The binder covers a long, exposed β-strand on its target, together with a neighboring, largely hydrophobic patch formed by helices and loops. The target is a CRISPR-associated protein Cas6 C-terminal domain-containing protein from an unclassified Methanothrix.

Target sequence: MLEKGALMVEEATSNTRSFEELLMDAGRVACPFVEFEFVSPACIQYKNTKVSEMFPHREAVFSSLLAKWNAVCPEELKMSLERDEMARYLMEEPLSYETHSAMVNTVFDKTKGHPRPILKQGFQGRCRYIFAKNAPKDVRNAVLALAGFAEYSGVGSAVARGCGAVRVKMEVVK

The starting design is a 74-residue minibinder: MLPVTPEERQLVVDIVLEYFPDPHILVDEFLLDVRTPDGQRLRYIVRGAIVYEDPDGKLRLPGPNDLKSIRRLN

Here is the predicted structure of the unmutated complex.
């Protein structure tokens, strides 16, 4: 039930983009790399284990983004990008990184009778993902679209709890 | 910038979803000037959010740091 105190809108302004625009922009960019800044810890599980990725591996990062893209995009814009293509056509150039434990929740431990944090392990820092010269255009376009999407989706788990926030640069370098 | 209460967040989300009644919208920035019933002026900003349709058919507004994507500026 809504409380008395509903807000009256006096002015609203917005700036939006579409998934189509991300794909079109990706097709227009000629850049040799994308640079990610992981501004909060990115928490990615290694496959189906409880082990966390402690390095911004190209497959881990872009597989996370691909899954998120395909979960929320329009049906006709679902993307195909194989892990082998990520592995073959990108190279990580870490500029800085460090590992972190991030508190994502607190639960009561009934056995011990006190609160206990839930922690996730992850990494933070800056990393470039450099395209191989022979990277096919469709692979380049997919990677660039996912890079543009990353600022909205975040990377990894617990994004709603503040993990995996990123900034992405896609500068053309001569 | 200030965090918002869950009630404030829900009111802002409802307003944003009225502005974007269709899914698949990437929200770079949404600036919202509102007035409370007691006449106070408040400004909110939403950054980096996604309007999408969940499996239940409801529109949602997730984004990186979902609890932090909506902030009060004053």
């Amino acid at each position: 039930m809504l409380e008395k105190g509903a807000l009256m809108v006096e002015e609203a302004t917005s700036n939006t983009r579409s998934f189509e625009e991300l794909l079109m922009d990706a097709g227009r960019v000629a850049c040799p790399f994308v640079e990610f800044e992981f501004v909060s810890p990115a928490c990615i599980q290694y496959k189906n284990t409880k082990v966390s990725e402690m390095f911004p591996h190209r497959e881990a990062v872009f597989s996370s983004l691909l899954a998120k893209w395909n979960a929320v995009c329009p049906e006709e814009l679902k993307m195909s990008l194989e892990r082998d293509e990520m592995a073959r056509y990108l190279m990580e150039e870490p500029l800085s990184y460090e590992t972190h434990s991030a508190m994502v929740n607190t639960v009561f431990d009934k056995t011990k009778g006190h609160p206990r944090p839930i922690l996730k392990q992850g990494f933070q820092g800056r990393c470039r993902y450099i395209f191989a010269k022979n990277a096919p255009k469709d692979v380049r376009n997919a990677v660039l679209a996912l890079a543009g999407f990353a600022e909205y989706s975040g990377v990894g788990s617990a994004v709603a709890r503040g993990c995996g926030a990123v900034r992405v640069k896609m500068e053309v370098v001569k | 910038m200030l965090p918002v209460t869950p009630e404030e967040r829900q009111l802002v989300v409802d307003i944003v979803l009225e502005y974007f009644p269709d899914p698949h919208i990437l929200v770079d920035e949404f600036l919202l000037d509102v007035r409370t019933p007691d006449g106070q002026r408040l400004r909110y900003i939403v950054r980096g959010a996604i309007v999408y349709e969940d499996p239940d058919g409801k529109l949602r507004l997730p984004g990186p740091n979902d609890l932090k994507s909506i902030r009060r500026l004053n």

The binder's first strand pairs with the target's backbone between Met8 and Arg17, while binder residues His24, Leu26, Ile50 and Tyr52 lie over the patch. All structures and binding effects described here are predicted by computation; none is measured. Each variant is made from, and compared with, the best design so far, called the template.

The first variant carries D66I, and predicted affinity rises. In a binder loop, Asp66 only grazes target Val159 and Ala160, whereas isoleucine settles against Ala160. A nonpolar side chain probably suits these neighbors better than a carboxylate does. D66I enters the template.

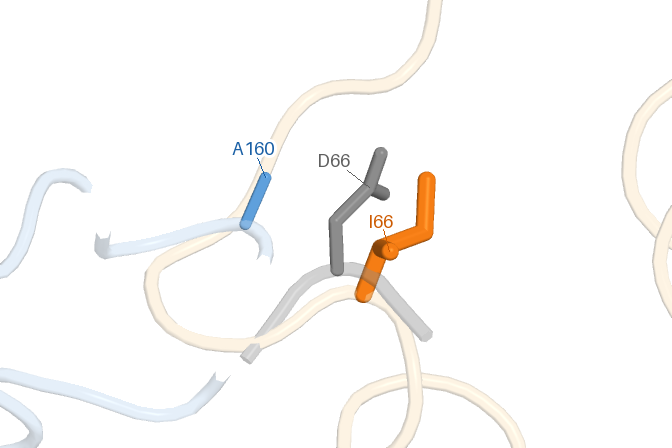
D66I beside target Ala160, with the old side chain gray, the new one orange and the target blue. These views use one predicted model apiece and draw its polar contacts as dashes; the text goes by what most predictions agree on, which may be fewer bonds.

H24Y+D33F+N65Q is expected to hurt and is set aside. Binder Tyr24 trades histidine's hydrogen bond to the backbone of target Val72 for packing against that residue. Phe33 removes a negative charge beside target Glu11, and Gln65 meets target Ala165 but loses a backbone hydrogen bond to Val159. No single mutation can be blamed.

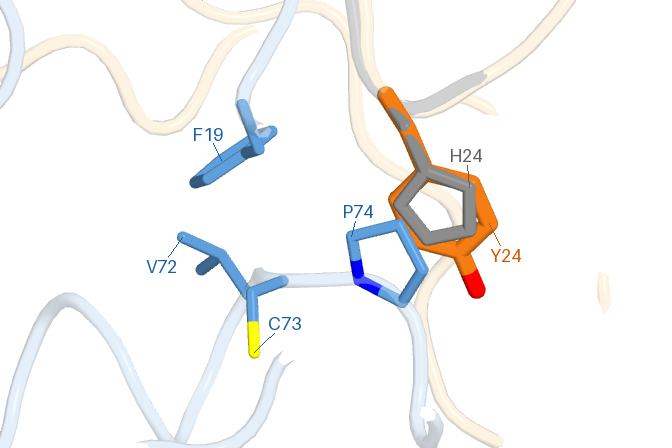
H24Y among target Phe19, Val72, Cys73 and Pro74.

With F20Y+N65M+K68N, predicted affinity falls sharply. Binder Tyr20 gains hydrogen bonds to target Ser14 and Asn15, and Asn68 bonds to the backbone of target Glu151, but Met65 leaves the interface. The whole binder shifts, and its Glu29 no longer pairs with target Asn15. The new bonds may come at the expense of the overall fit.

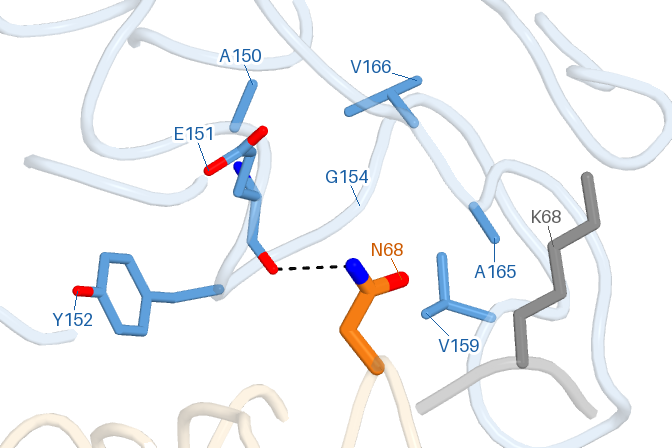
K68N near target Glu151, Tyr152 and Ala165, with the old binder laid onto the new pose.

H24N+V27I+P64S is predicted to be deleterious. Binder Asn24 keeps the hydrogen bond to target Val72 but no longer reaches Phe19 or Cys73. Ile27 changes little, while Ser64 gives up proline's contact with target Tyr152. Binder Ile50 and Tyr52 also lose packing, so thinner coverage of the hydrophobic patch is a plausible cause.

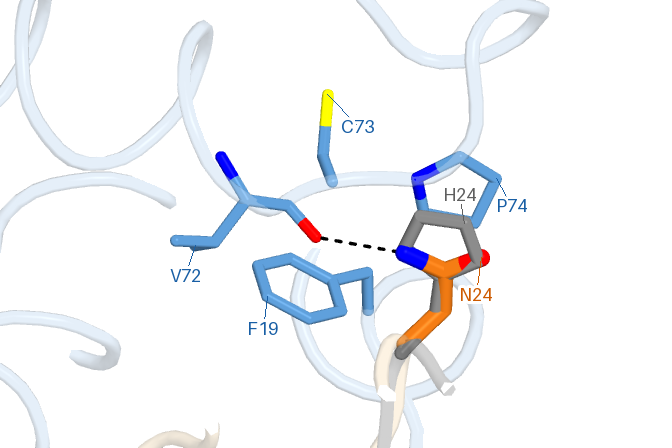
H24N with target Phe19, Val72, Cys73 and Pro74.

For L32F+R35I+I50L, predicted affinity decreases. Binder Phe32 extends to target Ala12, but Ile35 cannot reproduce arginine's salt bridge to target Glu10, and Leu50 loses target Ser153. Backbone pairing between binder Asp33 and target Glu11 also breaks. The added nonpolar contact apparently fails to repay these losses.

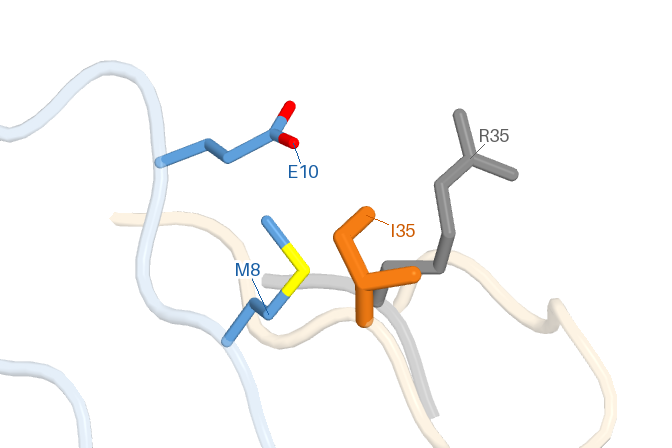
R35I beside target Met8 and Glu10.

The combination R35N+Y52F+G63K is expected to hurt. Binder Asn35 offers target Glu10 a hydrogen bond in place of a salt bridge, and binder Arg41 loses its own bridge to that glutamate. Phe52 still rests on target Val72, and Lys63 remains peripheral, which points to the lost charge pairing as a likely cost.

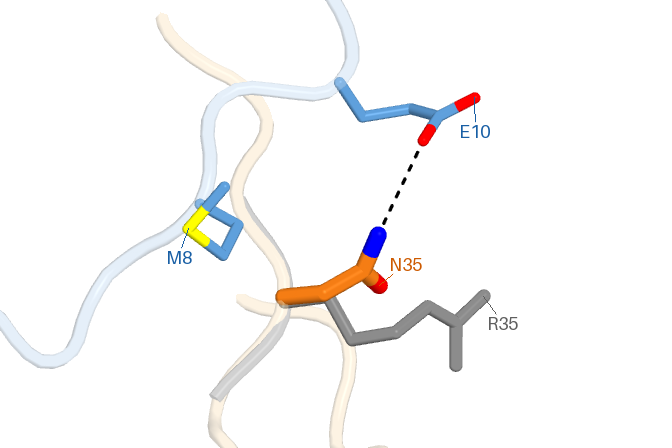
R35N beside target Met8 and Glu10.

F20Y+H24F+L26H+N65V is predicted to be strongly deleterious. The binder cannot be placed reliably, so its new contacts are unknown. In the template, Leu26 nestles among target Phe19, Leu22, Phe149 and Tyr152. A polar histidine would probably fit poorly there, although the other mutations may contribute.

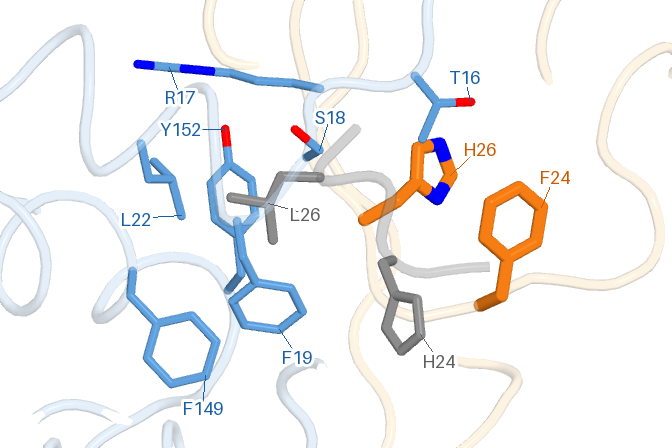
L26H and H24F near target Arg17, Phe19, Leu22, Phe149 and Tyr152.

When the template receives E29T+L31T+V34M+Y52L, predicted affinity falls. The mutated positions keep their partners, and Thr29 adds a hydrogen bond to target Asn15. In the binder's helix, however, Leu11 and Ile15 lose target Leu7 and Val9, respectively, as contacts form with target Lys4. The longer Met34, which also lies against Leu7 and Val9, may crowd the helix away.

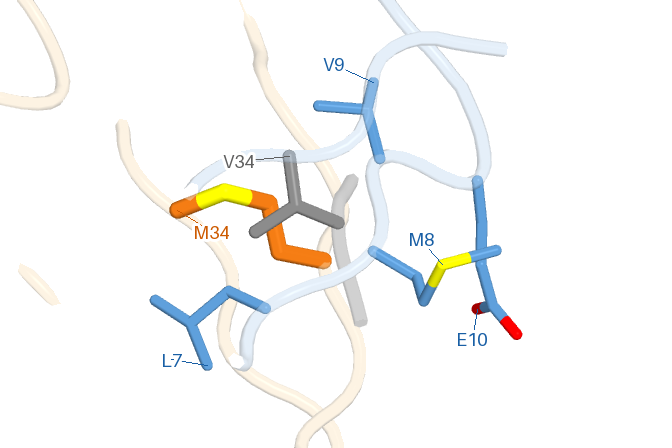
V34M against target Leu7, Met8, Val9 and Glu10.

L31A+D33E+R35K+I50L brings a large decrease in predicted affinity. Strand pairing survives, including at binder Ala31, and Glu33 still places a negative charge near target Glu11. Lys35, though positive, fails to bridge to target Glu10, and Leu50 disengages from target Phe149, Tyr152 and Ser153. Even conservative mutations can remove interactions, presumably because reach and branching matter.

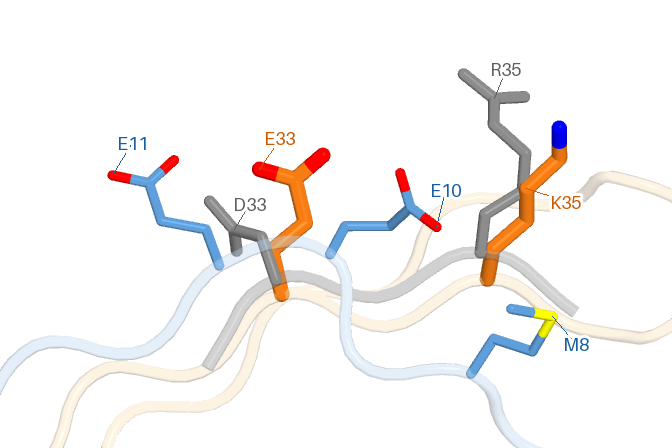
D33E and R35K opposite target Met8, Glu10 and Glu11.

The variant I45S+P62K+N65Q is predicted to be beneficial. Binder position 45 stays off the interface, Lys62 comes within brushing distance of target Val72 and Tyr152, and Gln65 exchanges contacts with target Val159 and Gly162 for a faint one with Glu151. These contacts do not explain the gain. All three mutations join the template.

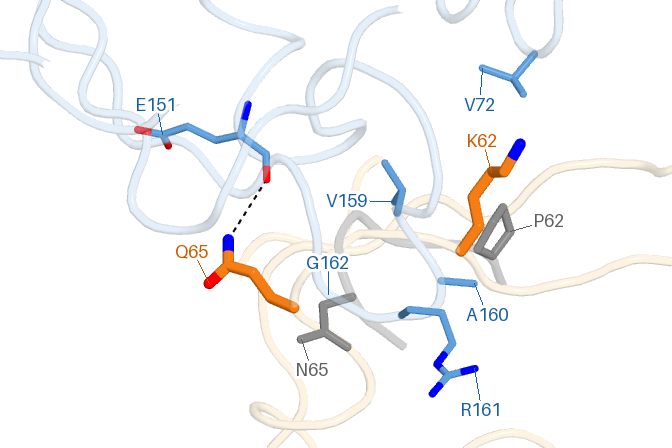
N65Q and P62K with target Val72, Glu151, Val159 and Gly162.

With H24Y+V27I+V34A+G48N, predicted affinity increases. Binder Tyr24 loses histidine's hydrogen bond but spreads across target Phe19, Val72, Cys73 and Pro74. Asn48 lies against target Glu151 and Tyr152, which glycine hardly reaches. Ile27 stays marginal, and Ala34 keeps target Leu7 while releasing Val9. Fuller coverage of the patch may be responsible, though H24Y also appears in an earlier, unfavorable combination. The whole set is carried forward.

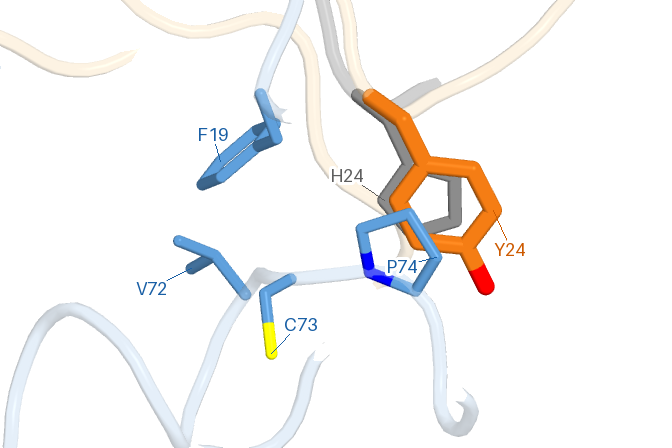
H24Y over target Phe19, Val72, Cys73 and Pro74.

D14E+I27V+L31S+D33I is expected to hurt. Binder Glu14 and Val27 gain contact with target Lys4 and Thr16, Ser31 stays paired, and Ile33 removes the like charge beside target Glu11. Losses elsewhere may outweigh these changes: binder Asp28 parts from target Arg17, and binder Pro64 from target Gly154 and Val159.

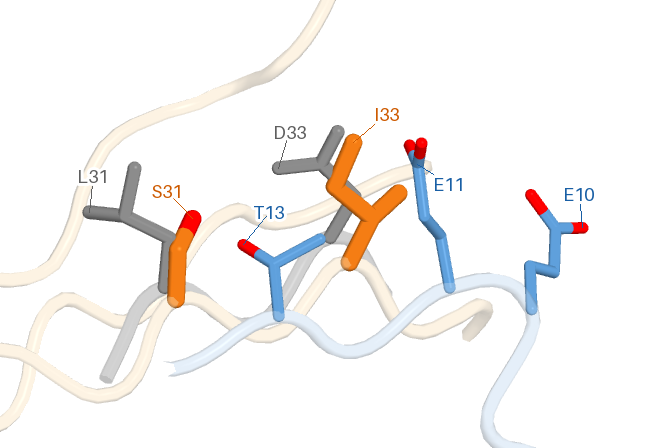
D33I and L31S along target Glu10, Glu11 and Thr13.

On introducing L11F+D28T+E29T+I50Q, predicted affinity decreases. Binder Phe11 adds contact with target Val9 and Thr29 stays paired, but Thr28 loses aspartate's side-chain hydrogen bond to target Asn15 and its contact with Arg17. Gln50 bonds to the backbone of target Tyr152 while abandoning Val72, Phe149 and Ser153. An amide is probably a poor replacement for isoleucine in such nonpolar surroundings.

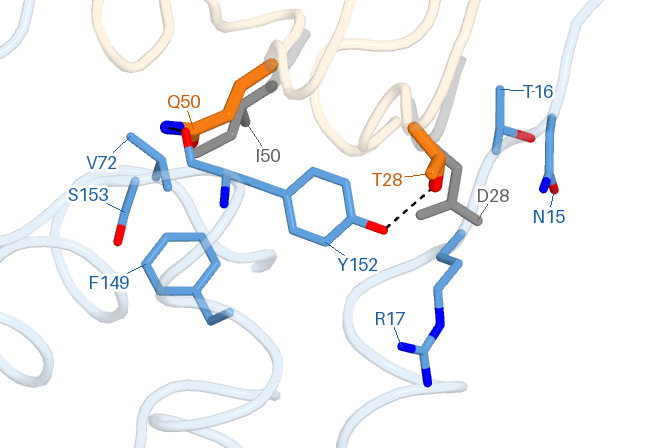
D28T and I50Q with target Asn15, Arg17, Val72, Phe149 and Tyr152.

The single mutation P37M is predicted to be neutral. Binder Pro37 leans on target Ala6, which methionine only skims, and binder Pro64 and Gln65 shed some packing. These loop contacts seem to contribute little. The template keeps proline.

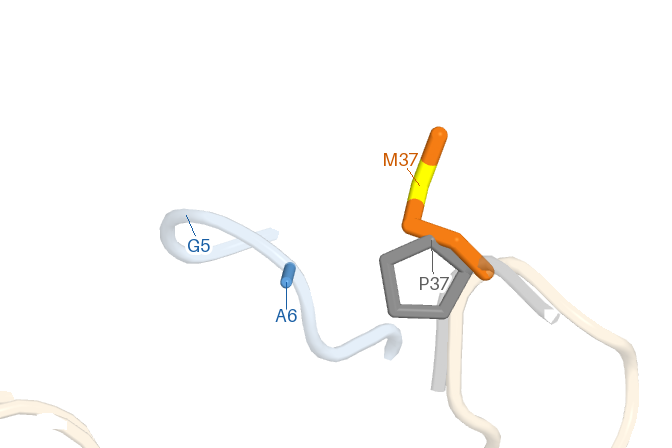
P37M near target Gly5 and Ala6.

With I50F alone, predicted affinity falls. The ring retains target Val72 and Tyr152 but loses Phe149 and Ser153. Leucine, glutamine and phenylalanine all cover less of this site than isoleucine does, which suggests that it selects for shape as well as hydrophobicity.

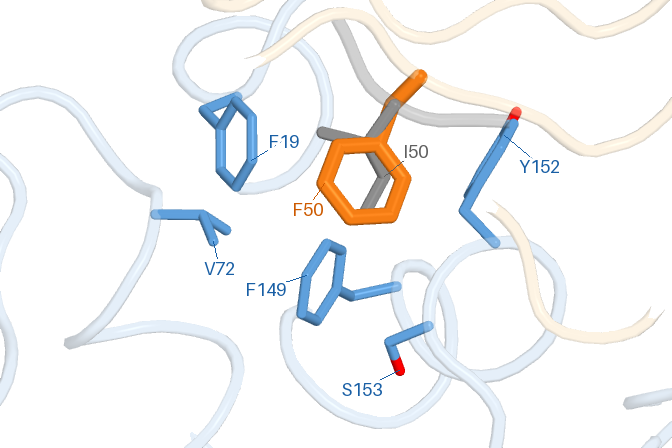
I50F among target Phe19, Val72, Phe149, Tyr152 and Ser153.

L32Y is predicted to be deleterious. Tyrosine keeps leucine's contact with target Val9 and adds Ala12, so the contacts offer no clear reason. Phenylalanine does the same in an earlier unfavorable variant, hinting that aromatic bulk fits poorly here.

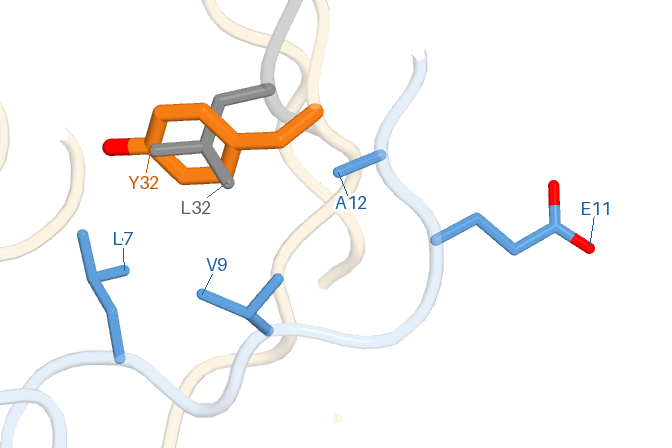
L32Y beside target Leu7, Val9, Glu11 and Ala12.

E18D leaves predicted affinity essentially unchanged. Neither acid at this position in the binder's helix engages the target consistently, which probably explains the tolerance. The template retains glutamate.

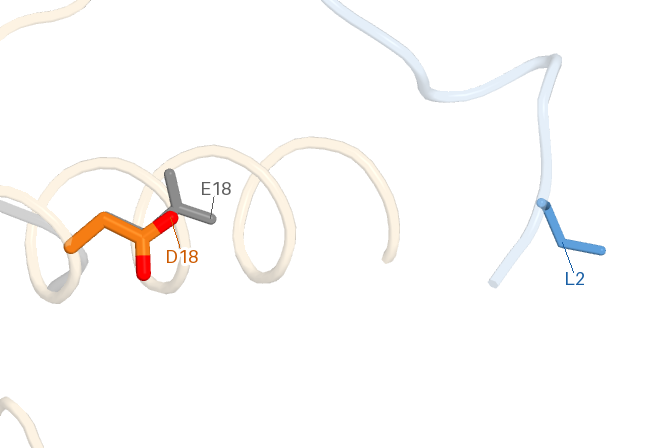
E18D with target Leu2.

E18N+F20W+D28R+A34S is expected to hurt severely, and no dependable model of the complex emerges. Judging from the template, Arg28 would bring positive charge close to target Arg17 and disturb aspartate's hydrogen bonds to target Asn15 and Tyr152. Trp20 would add bulk at target Thr16, and Ser34 polarity at target Leu7. Any of these could contribute.

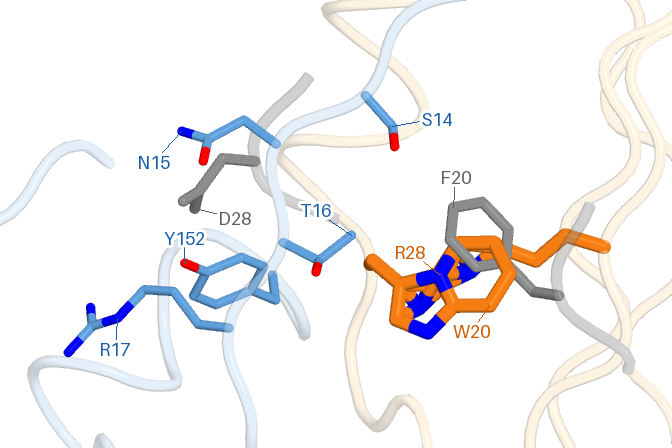
D28R and F20W near target Asn15, Thr16, Arg17 and Tyr152, with the variant laid onto the template's pose.

The best design is therefore the template carrying H24Y+V27I+V34A+I45S+G48N+P62K+N65Q+D66I. Its interface is modelled with confidence, and its predicted affinity is far higher than that of the starting design.

Final sequence: MLPVTPEERQLVVDIVLEYFPDPYILIDEFLLDARTPDGQRLRYSVRNAIVYEDPDGKLRLKGPQILKSIRRLN

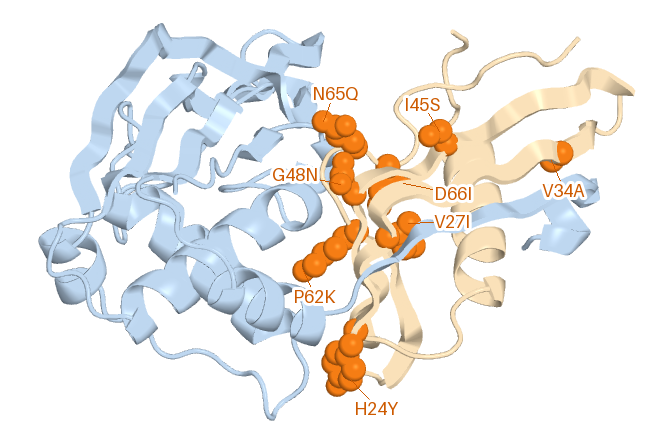
The final complex, with the target pale blue, the binder pale orange and side chains that differ from the start as orange spheres.

Against this target, the predictions favor a binder strand, spanning positions 26 to 35, that pairs with the target's backbone from Arg17 to Met8. At one end, binder Leu26 and Ile50 fill the hydrophobic patch around target Phe149 and Tyr152, flanked by a ring at position 24 and by Asn48 and Tyr52. Binder Asp28 supplies a short hydrogen-bonding side chain between target Asn15 and Tyr152. At the other end, binder Arg35 and Arg41 pair with target Glu10, while aliphatic side chains at binder positions 11, 15, 32 and 34 cover target Leu7 and Val9.

Single mutations give the clearest support to isoleucine over aspartate at binder position 66, isoleucine over phenylalanine at 50, and leucine over tyrosine at 32. The combined variants argue, less directly, against polar residues at 26 or 50, leucine at 50, positive charge at 28, larger rings at 20 and replacement of Arg35. Throughout, the predictions favor keeping the paired strand, the salt bridges and the hydrophobic patch intact over gaining new contacts at their expense.